Side-chain substitutions in a minibinder against a ribonuclease P protein

The ribonuclease P protein component from Betaproteobacteria posed a mixed chemical problem: its site set exposed nonpolar side chains among arginines and lysines, groups that are costly to remove from water. Substitutions in a 67-residue minibinder were tried in succession, each on the running best. All structures and binding outcomes were computed, not measured.

Target sequence: MNSRGPVADSGRLGFGRAFRLLRPQEFAAVFSARRTSRGTRFVLHYKENGLPHPRLGLVIPKKLARTAVLRNAIKRQAREAFRLNRPGLPAFDLVLRLVQPVTLGEKSDWRVEIGELFGRFVTAGHKKPVADGREGNSA

Starting binder: DEYFEEFENLSLEELMRSYRELFELREEYKEEKESADGEEAEEIEEIIELLEEIMEEILYQIRKKLQ

Trial 1 combined E6→R and L25→H. Binder E6 formed salt bridges with target R20 and R79 and lay against target L22, while binder L25 grazed target A28 and S32. The binder bearing both was predicted to stick less well than the starting design. R6 still met target L22 but placed a positive charge near R20, and H25 made no lasting contact. Charge repulsion was a plausible cause, although neither substitution was tested alone.

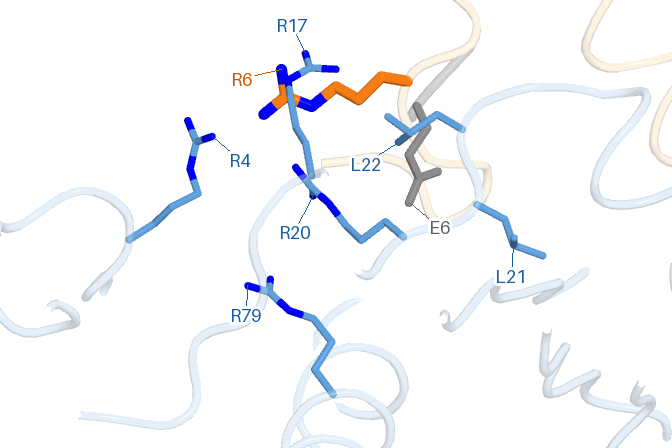
E6→R near target R20, L22 and R79, with the old side chain gray, the new one orange and target residues blue. Dashes in these pictures mark polar contacts in a single prediction; the discussion ignores those that don't recur across predictions.

Trial 2 paired E5→D with F7→S. Binder E5 formed a salt bridge with target K75, and F7 nestled against target L22, R23, P24 and F27. With this pair, modelled binding got much worse. No reliable bound arrangement emerged, so the new contacts were unknown. Loss of the aromatic ring may have emptied a nonpolar patch, and the shorter acid may also have contributed.

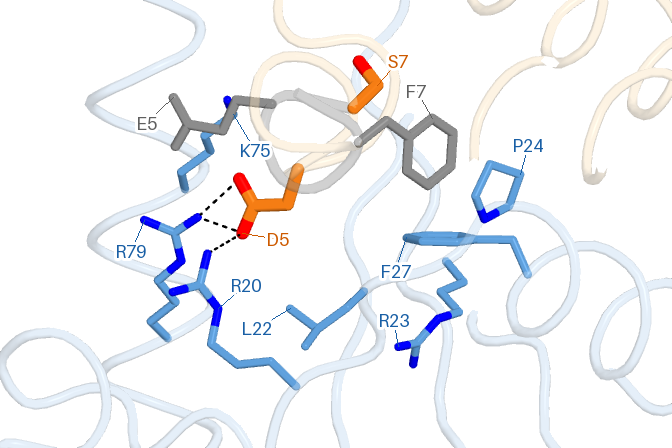
E5→D and F7→S with target L22, R23, P24, F27 and K75.

Trial 3 made L22→T in the binder's second helix, where leucine rested on target Q25 and A28. The model indicated impaired binding. T22 hydrogen-bonded to Q25, as did the backbone of binder S18, but binder E21 lost its bond to Q25 and E6 its bridge to target R79. The new polar contacts apparently did not make up for leucine's packing.

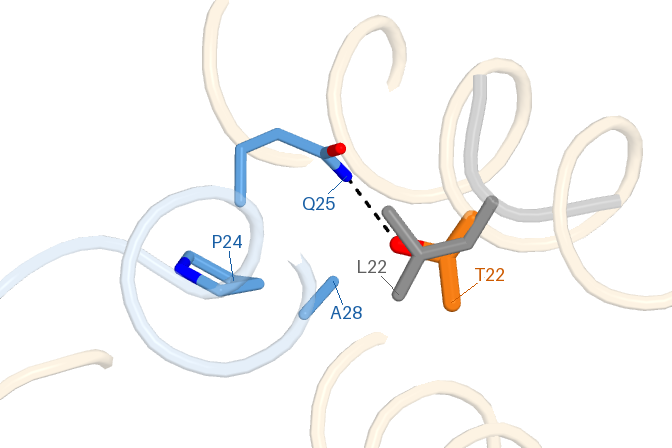
L22→T with target P24, Q25 and A28.

Trial 4 joined F7→S to E14→W, replacing the ring beside target P24 and F27 and an acid paired with target R23. Versus the running best, this variant was predicted to be a far weaker binder. It could not be placed on the target with confidence. Suspicion fell on F7→S, shared with trial 2, although it was never isolated.

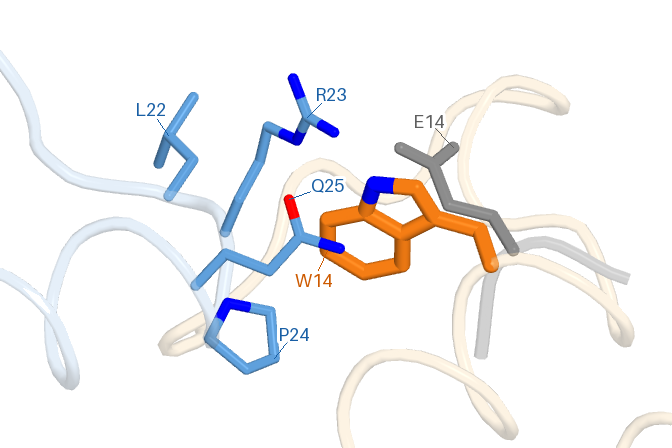
E14→W with target L22, R23, P24 and Q25.

Trial 5 introduced E21→P at a second-helix residue hydrogen-bonded to target Q25. The mutant was expected to bind about as well as the running best and was not kept. P21 had no stable contact, and the links from binder E6 to target R79 and binder L22 to target A28 lapsed. The hydrogen bond seemed dispensable, though the contacts did not explain why a helical proline was tolerated.

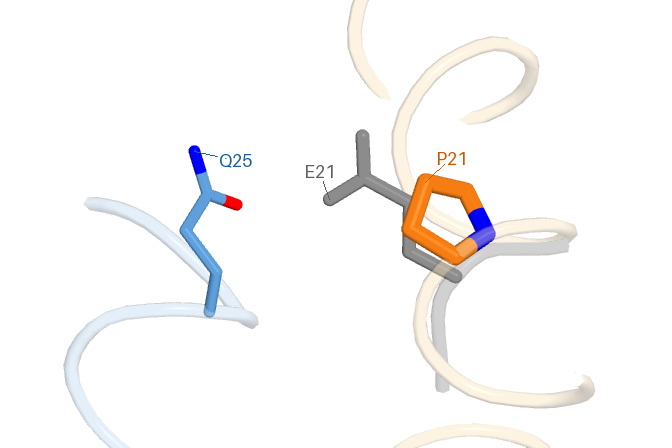
E21→P with target Q25.

Trial 6 tried E2→T and Y3→M in the binder's N-terminal loop, where E2 lay on target P61 and Y3 touched target I60 and hydrogen-bonded to K75. Binding rose, according to the model, and this design became the running best. M3 spread across target V59, I60 and P61, T2 skimmed K62 and K75, and binder E6 lost its bridge to R79. Flexible methionine may have suited this nonpolar stretch, but the gain belonged to the pair.

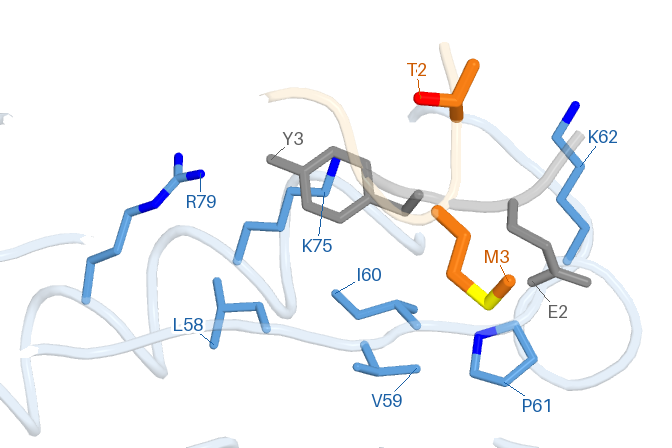
E2→T and Y3→M with target V59, I60, P61, K62 and K75.

Trial 7 made L10→F at a binder loop residue resting on target P24. The resulting binder was predicted to stick far worse than the running best. F10 reached target L22, R23 and P24, but binder F7 lost contact with R23 and binder I54 with target F27. The larger ring probably disturbed its neighbours' fit.

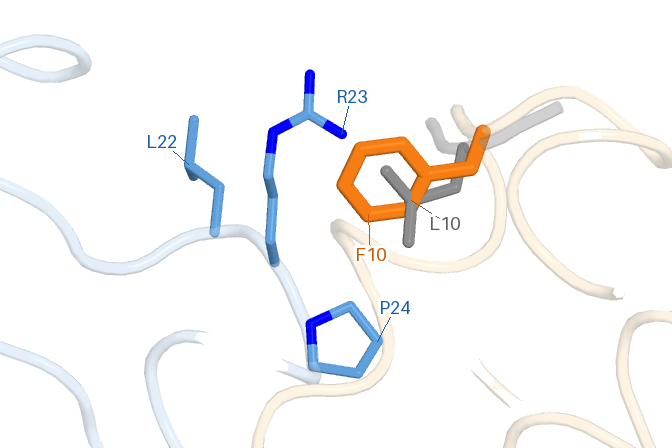
L10→F with target L22, R23 and P24.

Trial 8 introduced S18→I in the second helix, where serine sat against target P24 and hydrogen-bonded to Q25. Here, computed binding got much worse. No dependable complex was obtained. Isoleucine lacks the hydroxyl, and its branched bulk may not have fitted so close to the target.

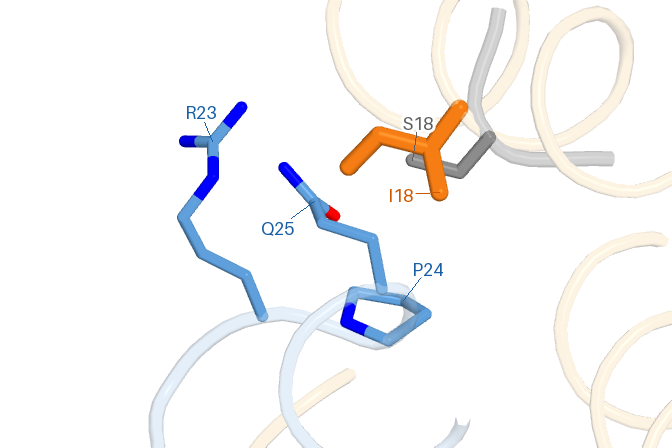
S18→I with target R23, P24 and Q25.

Trial 9 combined L22→T with I44→L. Binder L22 contacted target A28, and I44, in the third helix, brushed target R34. The model reported impaired binding. T22 held no steady contact, L44 remained marginal, and binder E21 lost its bond to target Q25. The resemblance to trial 3 suggested that threonine was responsible.

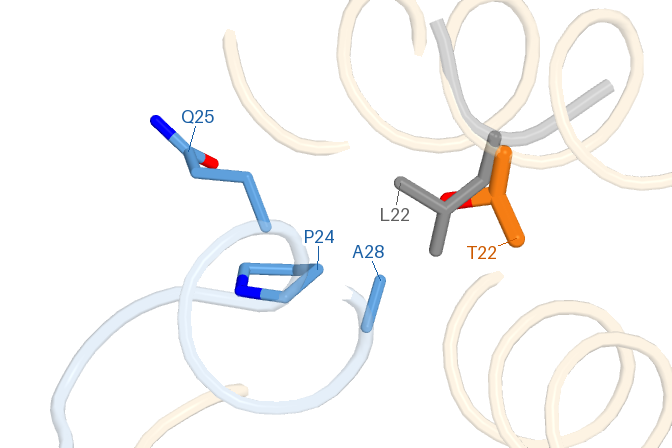
L22→T with target P24, Q25 and A28.

Trial 10 made E53→M in the third helix, where glutamate only skirted target V59, P61 and K63. Versus the running best, the variant was predicted to be the stronger binder, and it was carried forward. M53 touched target V59 and R97 only lightly, so the contacts explained little. An uncharged side chain may have been easier to accommodate beside valine.

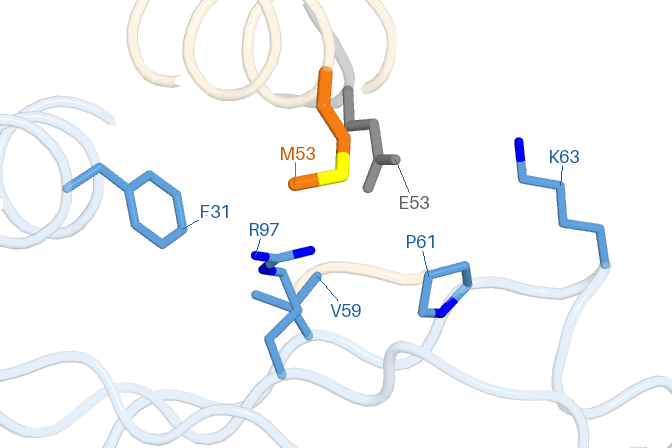
E53→M with target V59, P61, K63 and R97.

Trial 11 paired Y29→K with I47→T. Binder Y29 hydrogen-bonded to target S32, and I47 leaned on target S32 and R34. The mutant was expected to bind more avidly and became the running best. K29 merely grazed S32, and T47 grazed target F31, S32 and R34. A backbone hydrogen bond from binder D1 to target K62 and a salt bridge from binder E32 to R34 disappeared. These sparser contacts did not account for the gain.

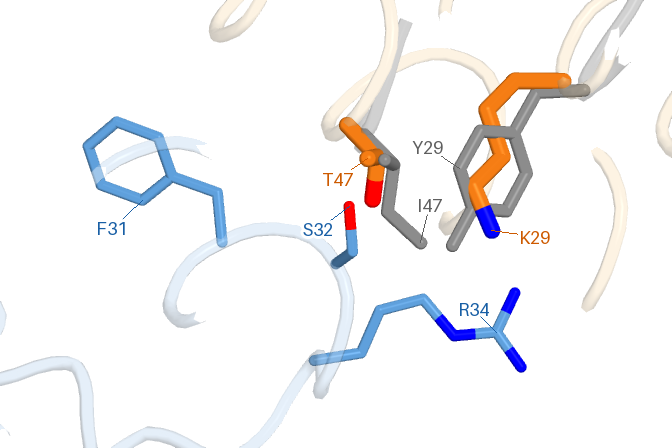
Y29→K and I47→T with target F31, S32 and R34.

Trial 12 tried E14→Q and E21→Y. Binder E14 by then scarcely reached target R23, while E21 lay against target Q25 and hydrogen-bonded to it. Binding held roughly steady in the model, and the running best stood. Q14 made no persistent contact and Y21 kept only the packing, again suggesting that the hydrogen bond mattered little.

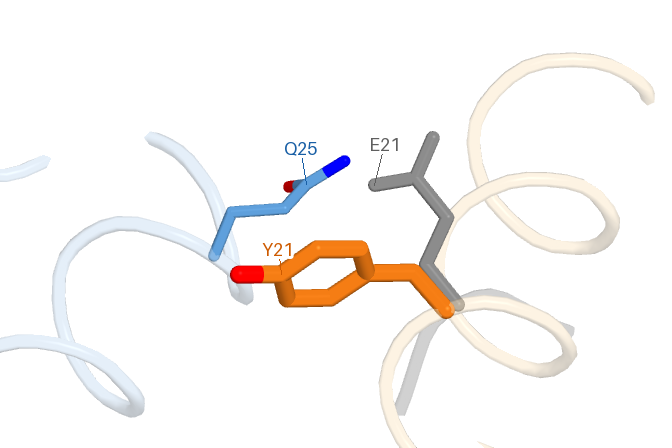
E21→Y with target Q25.

Trial 13 combined E14→Q, at the fringe near target R23, with I54→V, where isoleucine covered target P24, F27, A28 and F31. The binder bearing both was predicted to stick about as well as the running best and was not adopted. V54 retained P24 and F31, which perhaps supplied enough nonpolar contact.

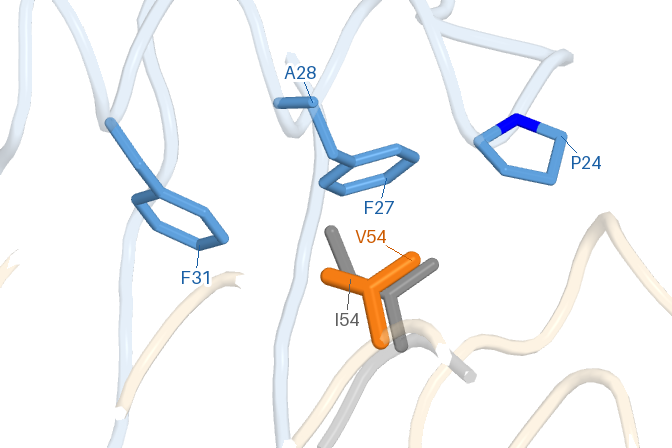
I54→V with target P24, F27, A28 and F31.

Trial 14 joined D1→M to L22→T. Binder D1 rested on target K62, and binder L22 on target P24, Q25 and A28. For this pair, predicted binding got worse. M1 only brushed K62, and T22 only A28. Binder K29 and I44 gained packing on target S32 and R34, respectively, while E21 lost its bond to Q25. Loss of the leucine was again the likeliest cause.

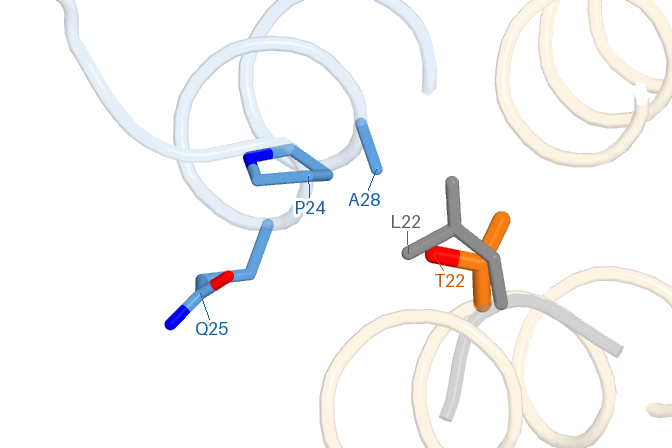
L22→T with target P24, Q25 and A28.

Trial 15 tested E14→Q alone, replacing the acid that lightly touched target R23. The model indicated essentially unaltered binding, and glutamate stayed. Q14 was equally peripheral, suggesting that the charge contributed little in this design.

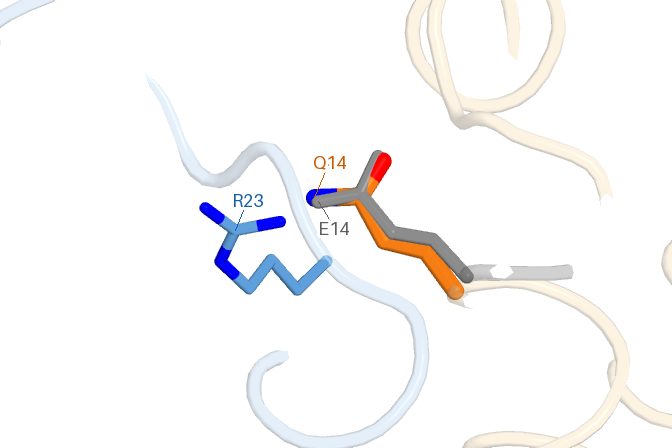
E14→Q with target R23.

Trial 16 made E40→D at a third-helix residue salt-bridged to target R34. The variant was predicted to be about as good a binder as the running best, which was retained. D40 preserved the bridge, so either acid apparently had sufficient reach.

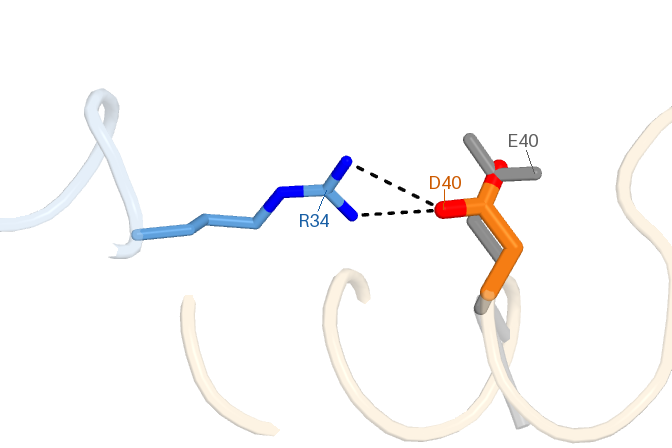
E40→D with target R34.

The best design overall came from trial 11 and carried E2→T, Y3→M, Y29→K, I47→T and E53→M. Its predicted binding was far better than that of the starting design.

Final binder: DTMFEEFENLSLEELMRSYRELFELREEKKEEKESADGEEAEEIEETIELLEMIMEEILYQIRKKLQ

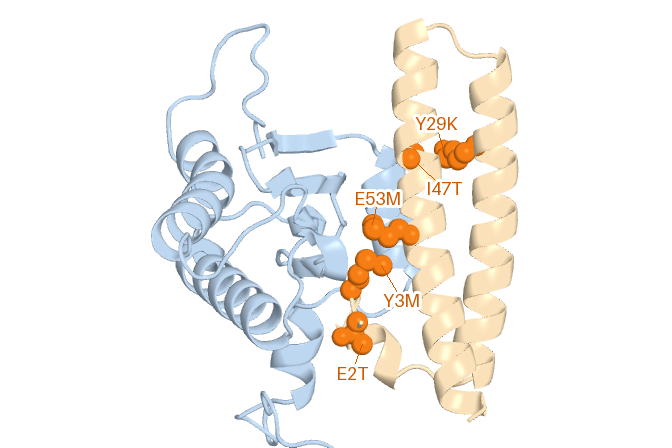
The final complex, with the target pale blue, the binder pale orange and side chains that differ from the start as orange spheres.

The predictions favored a closely fitted nonpolar centre, with binder F4, F7, L10, L22, L50, L51, I54 and I58 covering target P24, F27, A28 and F31, and the small S18 hydrogen-bonding to target Q25. They also favored methionines near target V59 to P61, at binder position 53 and, together with T2, at position 3, as well as the K29 and T47 pair. Around this centre, binder E5, E6, E40, E43 and E46 met the target's basic residues, while binder positions 14, 21, 40 and 54 tolerated the replacements tried. The predictions disfavored extra bulk at binder positions 10 and 18, threonine at 22 and, on the evidence of paired substitutions only, serine at 7 or a positive charge at 6.